Student: The target is a DUF465 domain-containing protein from Pseudomonadota, and the sequence shown may be a single domain of it. Residues are counted straight along each chain.

Target: MSLEKQSELRQQLLLLQDEHRAIECTIDEEQLNPLPDQLLMQRHKRRKLQIKEQIVNIENKLLPDIIA

Starting nanobody: QVQLQESGGGLVQAGGSLRLSCAASGSTSSIYLMGWYRQAPGKEREFVATISRSGRAVYADSVKGRFTISRDNAKNTVYLQMNSLKPEDTAVYYCAVLEGYDVFSPSGYGYWGQGTQVTVSS

Structure prediction before any mutation:
Amino acid sequence: MSLEKQSELRQQLLLLQDEHRAIECTIDEEQLNPLPDQLLMQRHKRRKLQIKEQIVNIENKLLPDIIA
Amino acid sequence: QVQLQESGGGLVQAGGSLRLSCAASGSTSSIYLMGWYRQAPGKEREFVATISRSGRAVYADSVKGRFTISRDNAKNTVYLQMNSLKPEDTAVYYCAVLEGYDVFSPSGYGYWGQGTQVTVSS
């Protein structure tokens, strides 16, 4: 795997980690809504799981880190 | 369902600048990653830039240092500031919303605008 591919994976990882945190914030905010939109909430939760799966997949493709 | 509308394209001399805008409407509360792609005549659609809700951006190597992506979450609008334009930047520029996993592949994006033409003359 080339250094260019590793750099692309790391950039993608950072973006997806940001999206995961943003989805968590959106879910927390919607849970405070007295009349939450349940379909929107399900979409957010599904997206969160999809992003987490991809984060794990990318982490598995990166050059080995020393796991402490 | 999300609708995306690009604007700001046009004709500009090499070395010039343009600012593209993309306004999102519809179900915008589920929009997280937004980006720009471009397609020159006879070429495949090419990644340009993507930005997260928190403002983290990733750029294609061909545009780093010249293009800046930004967003206004309150307006559901993403911008592309294009400086030091080259004839090679001539393309239709598309706004897109990520719905899949692969930030660098068009197949990861579920919503696309109609595109805005950018033409850079020498």

Tutor: Everything here is computed, structures and outcomes alike: none of these nanobodies has been made or tested, and every effect on binding is a prediction.

Student: Take Asp102→Met first, in CDR3 of the binder. What does the replacement do?

Tutor: It is predicted to be strongly deleterious, so Asp102 stays. In the parent sequence, Asp102 only grazes the target's Gln12, and the mutant can't be placed on the target with any confidence. So small a contact doesn't explain so large a loss. Perhaps a longer, nonpolar side chain simply doesn't suit this spot.

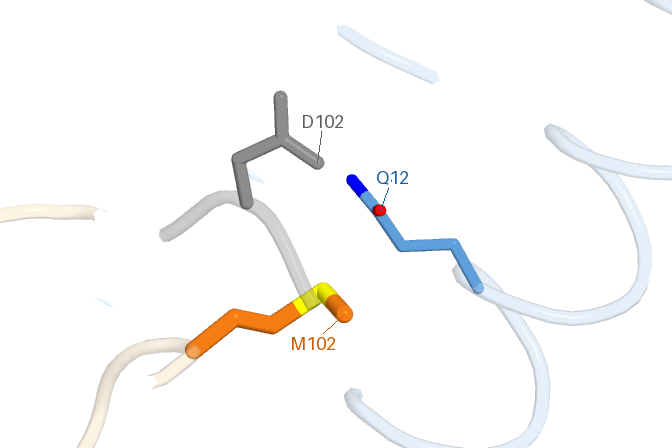
Asp102→Met, laid onto the parent's pose, beside target residue Gln12 (old side chain gray, new one orange, target blue). These views use one predicted model apiece and draw its polar contacts as dashes; the text follows the consensus of the predictions, so the two can differ.

Student: Next door in CDR3 is Tyr101. What about Tyr101→Thr?

Tutor: This one is predicted to be beneficial, by a plain margin, and it is carried forward. Tyr101 lies against the target's Gln50 and Gln54. Thr101 keeps both neighbours and also reaches Ile51, while the binder's Tyr32 gains a hydrogen bond to the target's Thr26. A likely reason is that a small side chain with both a methyl and a hydroxyl group suits this mixed surface of two glutamines and an isoleucine.

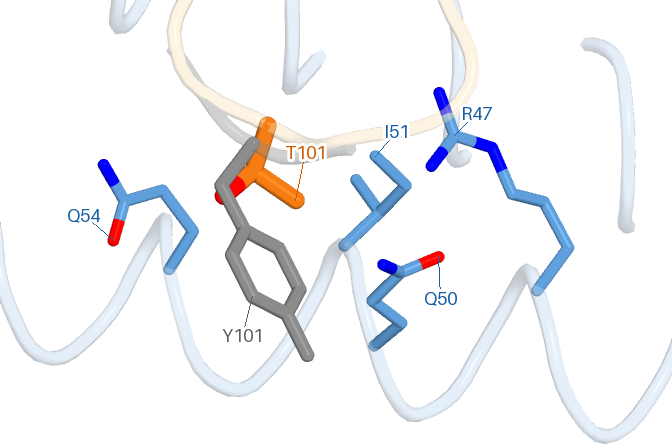
Tyr101→Thr, with target residues Arg47, Gln50, Ile51 and Gln54.

Student: Now Gly100→Phe, one position earlier in the same loop.

Tutor: The modelled interface deteriorates badly, and Gly100 is kept. Its backbone makes a hydrogen bond to the target's Arg47, and for the mutant no trustworthy placement emerges. Glycine has no side chain, so the likeliest problem is the bulk of the phenylalanine ring at a place where the backbone itself does the work.

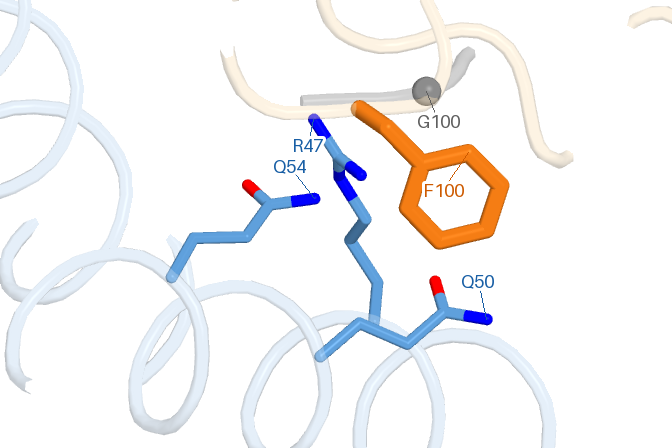
Gly100→Phe, with target residues Arg47, Gln50 and Gln54.

Student: Moving to CDR2, what happens with Val58→Phe?

Tutor: It is predicted to be neutral, and the parent sequence keeps its valine. Val58 sits against the target's Gln11 and Leu15. Phe58 holds on to Gln11 but loses Leu15. Meanwhile the binder's Phe104, in CDR3, picks up contacts with both of those target residues. The loss at one position and the gain at another may roughly cancel.

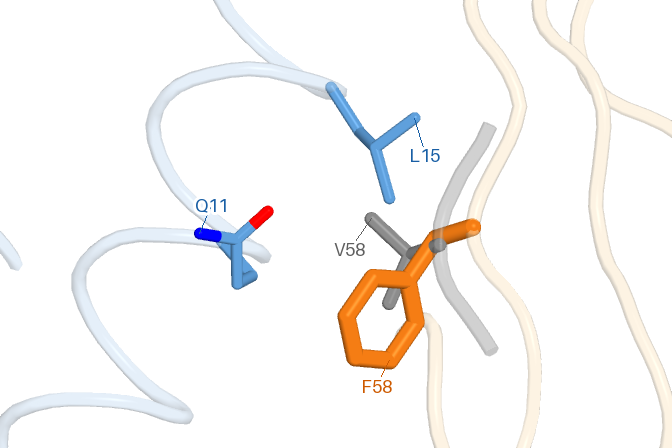
Val58→Phe, with target residues Gln11 and Leu15.

Student: Tyr32, in CDR1, seems to touch a lot. What does Tyr32→Arg do?

Tutor: It is strongly deleterious in the predictions, and Tyr32 remains. That tyrosine rests against the target's Glu19, Ala22, Ile23 and His44, with hydrogen bonds to Thr26 and His44. With arginine there, the model no longer settles on a convincing complex. Arginine could in principle attract Glu19, but a charged, non-aromatic side chain is probably a poor partner for Ala22 and Ile23, which are nonpolar.

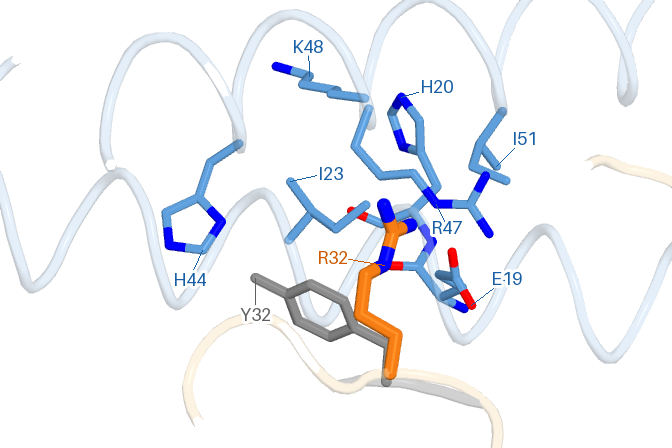
Tyr32→Arg, laid onto the parent's pose, with target residues Glu19, His20, Ile23, His44, Arg47, Lys48 and Ile51.

Student: Back to position 101, which is now threonine. How does Thr101→Ile fare?

Tutor: The mutant is inferior by the score, plainly though not drastically, so threonine stays. Ile101 still touches the target's Gln50 and Gln54 but loses Ile51. Isoleucine is close to threonine in size and shape but has no hydroxyl group, which suggests that some polarity helps beside the two glutamines.

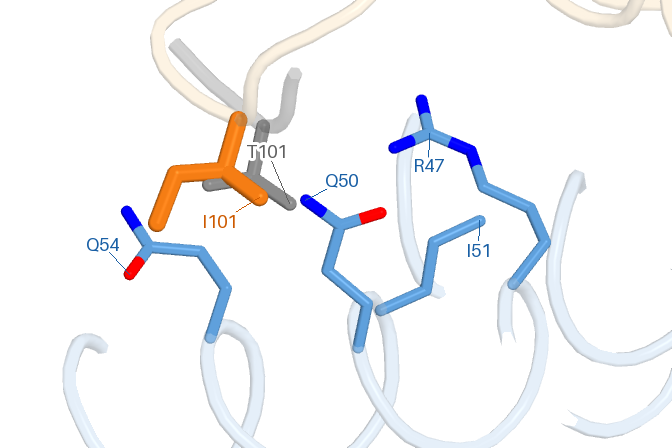
Thr101→Ile, with target residues Arg47, Gln50, Ile51 and Gln54.

Student: In CDR2, Ser52 faces an aspartate on the target. What about Ser52→Lys?

Tutor: A large loss is predicted, and Ser52 is retained. The serine makes a hydrogen bond to the target's Asp18. Lysine's positive charge might be expected to like that aspartate, yet the mutant gives no dependable pose. Size is the likelier issue: a long side chain may not fit where a small one does.

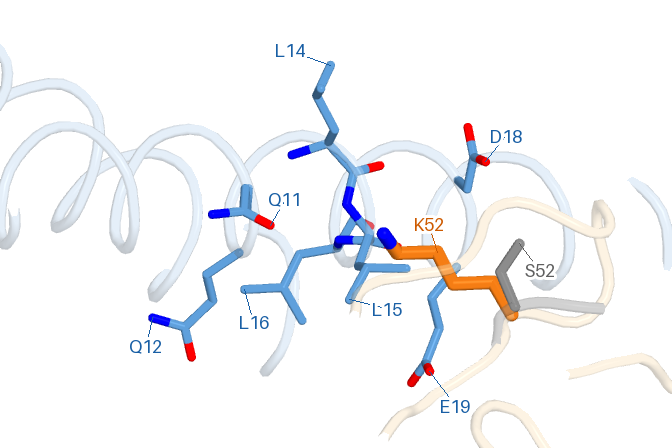
Ser52→Lys, laid onto the parent's pose, with target residues Gln11, Gln12, Leu14, Leu15, Leu16, Asp18 and Glu19.

Student: Position 32 again, with a subtler change: Tyr32→Phe, which removes only the hydroxyl group.

Tutor: By a large margin, this mutant is superior by the score, and Phe32 joins the parent sequence. The replacement gives up the tyrosine's hydrogen bonds to the target's Thr26 and His44, and its contact with the His44 side chain. It keeps Glu19, Ala22 and Ile23 and now lies against Thr26. Elsewhere, the binder's Ser30 takes up a hydrogen bond to His44, Phe104 gains Gln11 and Leu15, and Leu33 loses its contact with Glu19. The inference is that a fully nonpolar ring suits the Ala22 and Ile23 patch better than one carrying a hydroxyl group.

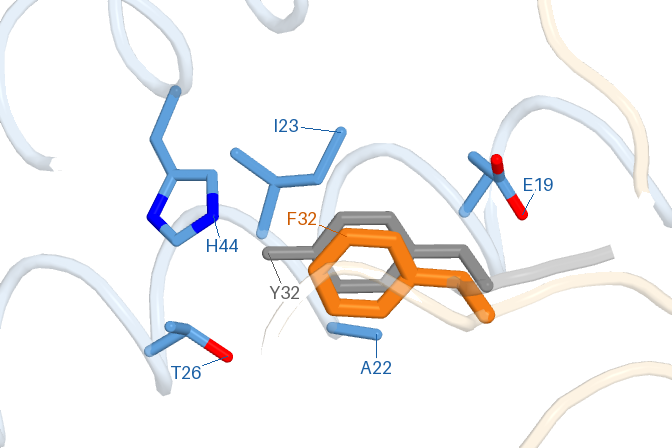
Tyr32→Phe, with target residues Glu19, Ala22, Ile23, Thr26 and His44.

Student: What about Arg53→Ser in CDR2?

Tutor: Predicted to make next to no difference, it is not carried forward. Arg53 leans on the target's Ala22, whereas Ser53 just brushes Ala22 and Asp18. The arginine's contact here is modest, so trimming it probably costs little.

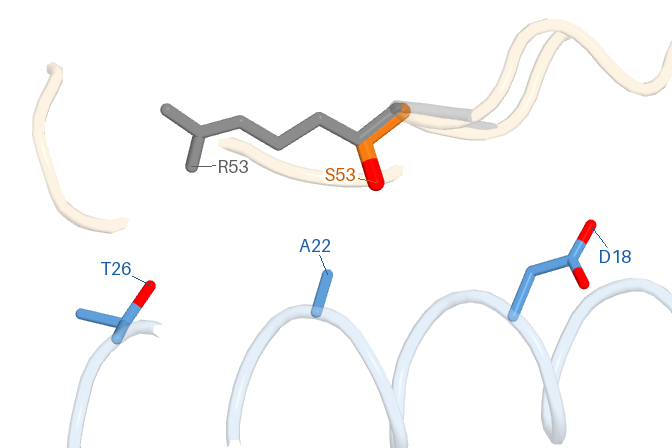
Arg53→Ser, with target residues Asp18, Ala22 and Thr26.

Student: In CDR1, try Leu33→Ile, a swap between two nonpolar side chains of equal size.

Tutor: The modelled interface improves, plainly, and Ile33 is carried forward. Leu33 touches the target's Leu15, and its backbone makes a hydrogen bond to Glu19. Ile33 touches both residues through packing, without that hydrogen bond. Around it, Arg53 gains a hydrogen bond to Thr26 and the backbone of Thr101 gains one to Gln12. On the debit side, Phe32 loses Thr26, Thr101 loses Ile51, and Arg56 comes near the target's Arg21, which has the same charge. With contacts shifting both ways, the cause is unclear; isoleucine's branching close to the backbone may simply fit better.

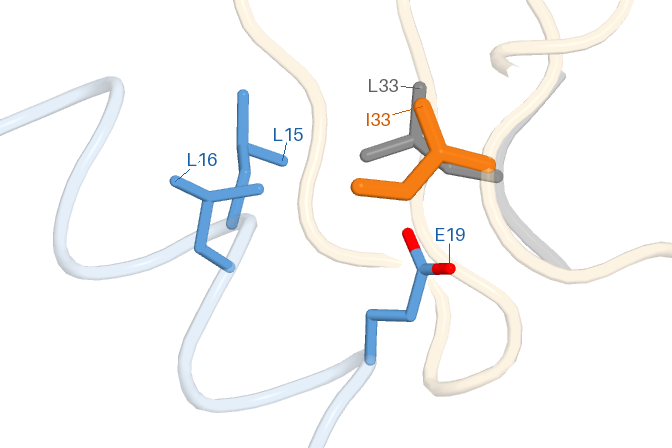
Leu33→Ile, with target residues Leu15, Leu16 and Glu19.

Student: Is the ring at position 32 needed? Consider Phe32→Leu.

Tutor: This replacement is predicted to be deleterious, a plain step down, so Phe32 stays. Leu32 keeps the target's Glu19 and Ile23 but loses Ala22. Three hydrogen bonds from other binder residues also vanish: Ser30 to His44, Arg53 to Thr26, and the backbone of Thr101 to Gln12. The backbone of Ile33 gains one to Glu19, and Thr101 reaches Leu16. Leucine is nonpolar too, so what it lacks is the broad, flat aromatic ring, and that may be what counts.

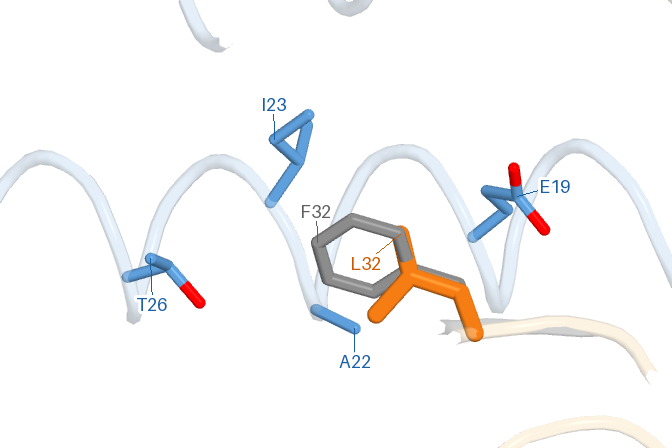
Phe32→Leu, with target residues Glu19, Ala22, Ile23 and Thr26.

Student: And Ile33→Tyr, beside it?

Tutor: Here the prediction is a severe deterioration, and Ile33 is kept. Tyr33 still touches the target's Leu15, and its side chain makes a hydrogen bond to that residue's backbone, but contact with Glu19 goes. Nearby, Phe32 swaps Ile23 for Asp18, Thr50 loses Leu15, and Ser30 loses its hydrogen bond to His44. A larger side chain probably disturbs its neighbours, and one new hydrogen bond doesn't make up for that.

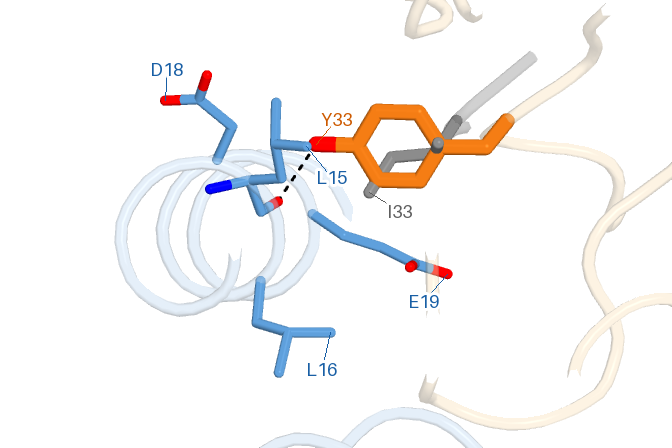
Ile33→Tyr, with target residues Leu15, Leu16, Asp18 and Glu19.

Student: Return to position 102, this time with Asp102→Asn.

Tutor: Neutral, according to the predictions, and aspartate stays in the parent sequence. Both side chains merely skim the target's Gln12, though the backbone hydrogen bond from Thr101 to Gln12 disappears. Asparagine matches aspartate in size and stays polar, so the negative charge itself seems to matter little.

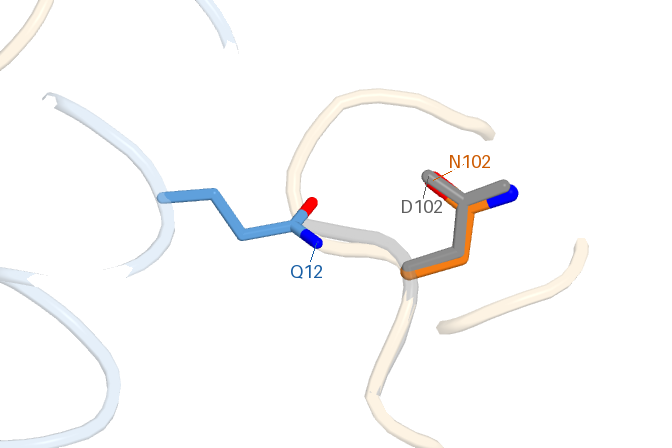
Asp102→Asn, with target residue Gln12.

Student: Val103, also in CDR3: what does Val103→Leu do?

Tutor: It comes out inferior by the score, clearly but not severely, and valine remains. Leu103 keeps the backbone hydrogen bond to the target's Gln12 and the contacts with Gln12 and Leu16, and even adds Leu15. The backbone of Ile33 also gains a hydrogen bond to Glu19. However, Thr50 loses Leu15, Arg56 loses its packing against Asp18, and the backbone of Thr101 loses its hydrogen bond to Gln12. The extra length may crowd its surroundings.

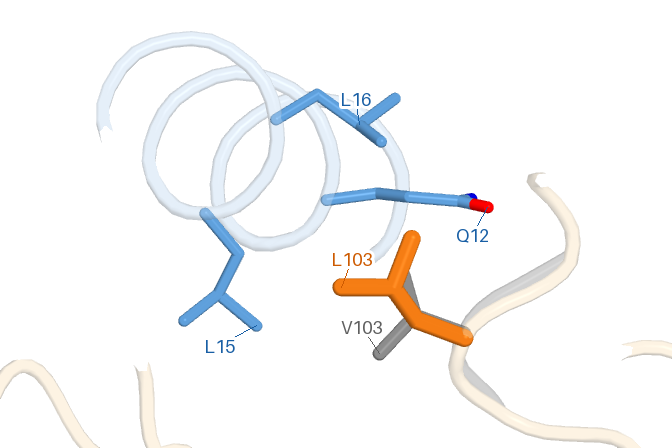
Val103→Leu, with target residues Gln12, Leu15 and Leu16.

Student: What about Leu98→Gln, at the start of CDR3?

Tutor: Strongly deleterious is the prediction, so Leu98 stays. The leucine has only slight contact with the target's Leu16, Glu19 and Arg47, yet the mutant yields no reliable pose. Those contacts don't account for the size of the loss. Putting a polar side chain in place of a nonpolar one is the obvious suspect.

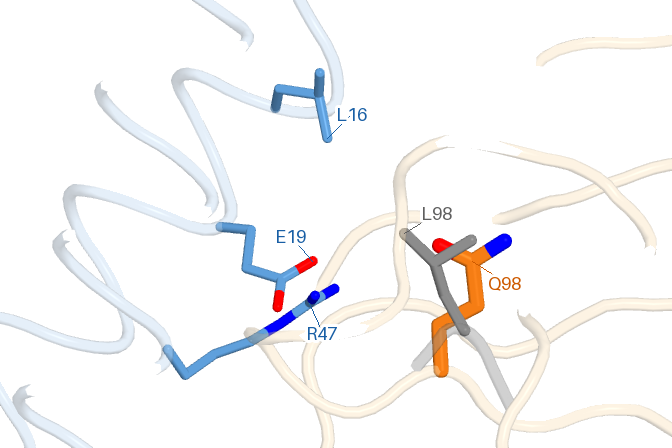
Leu98→Gln, laid onto the parent's pose, with target residues Leu16, Glu19 and Arg47.

Student: And Ser52→Arg, at the serine facing Asp18?

Tutor: The modelled interface collapses, and Ser52 is kept. In the parent sequence it both touches the target's Asp18 and makes a hydrogen bond to it; with arginine, no believable complex is found. As with lysine, positive charge near Asp18 doesn't rescue the mutant, which again points to size.

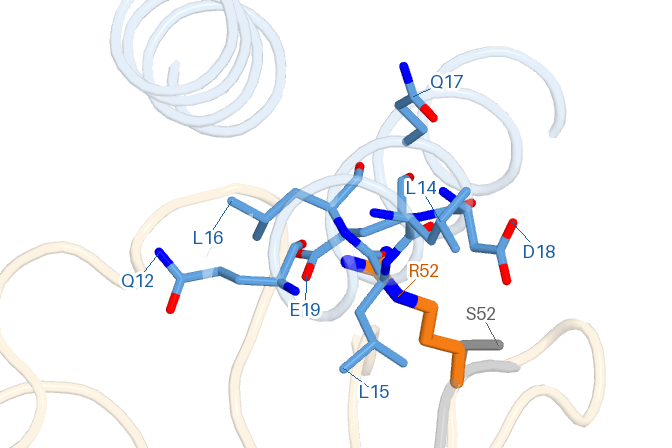
Ser52→Arg, laid onto the parent's pose, with target residues Gln12, Leu14, Leu15, Leu16, Gln17, Asp18 and Glu19.

Student: Which sequence is the overall best, then?

Tutor: The one carrying Tyr32→Phe, Leu33→Ile and Tyr101→Thr, which is predicted to be far superior to the starting nanobody.

Final nanobody: QVQLQESGGGLVQAGGSLRLSCAASGSTSSIFIMGWYRQAPGKEREFVATISRSGRAVYADSVKGRFTISRDNAKNTVYLQMNSLKPEDTAVYYCAVLEGTDVFSPSGYGYWGQGTQVTVSS

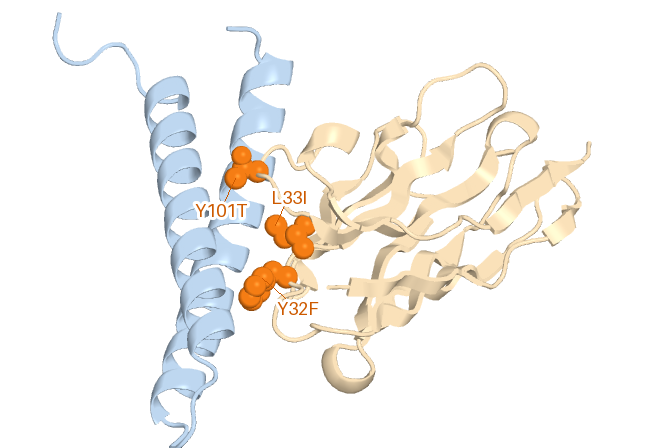
The whole final complex, target pale blue and binder pale orange, with the side chains that differ from the start as orange spheres.

Student: So what does this target want from a binder?

Tutor: The predictions favor a nonpolar aromatic side chain at position 32, against the target's Glu19, Ala22 and Ile23: phenylalanine outdoes tyrosine and leucine, and arginine fails. Position 33, by Leu15 and Glu19, favors isoleucine over leucine, and tyrosine should be avoided. Position 101, beside Gln50 and Gln54, favors small, polar threonine over tyrosine or isoleucine.

Other positions are best left alone. Ser52 should stay small next to Asp18, since both long, positively charged replacements fail. Gly100 should stay free of bulk, Leu98 nonpolar, and Val103 no larger than valine. Position 102 tolerates asparagine but not methionine, while Val58→Phe and Arg53→Ser change little.

Some contacts are modelled but never probed by a replacement: Arg56's salt bridge with Asp18, Ser54's hydrogen bond to that same aspartate, Glu99's backbone hydrogen bond to Arg47, and Phe104's packing against Glu8, Gln11, Gln12 and Leu15. Keeping them is sensible, but their importance is still an assumption.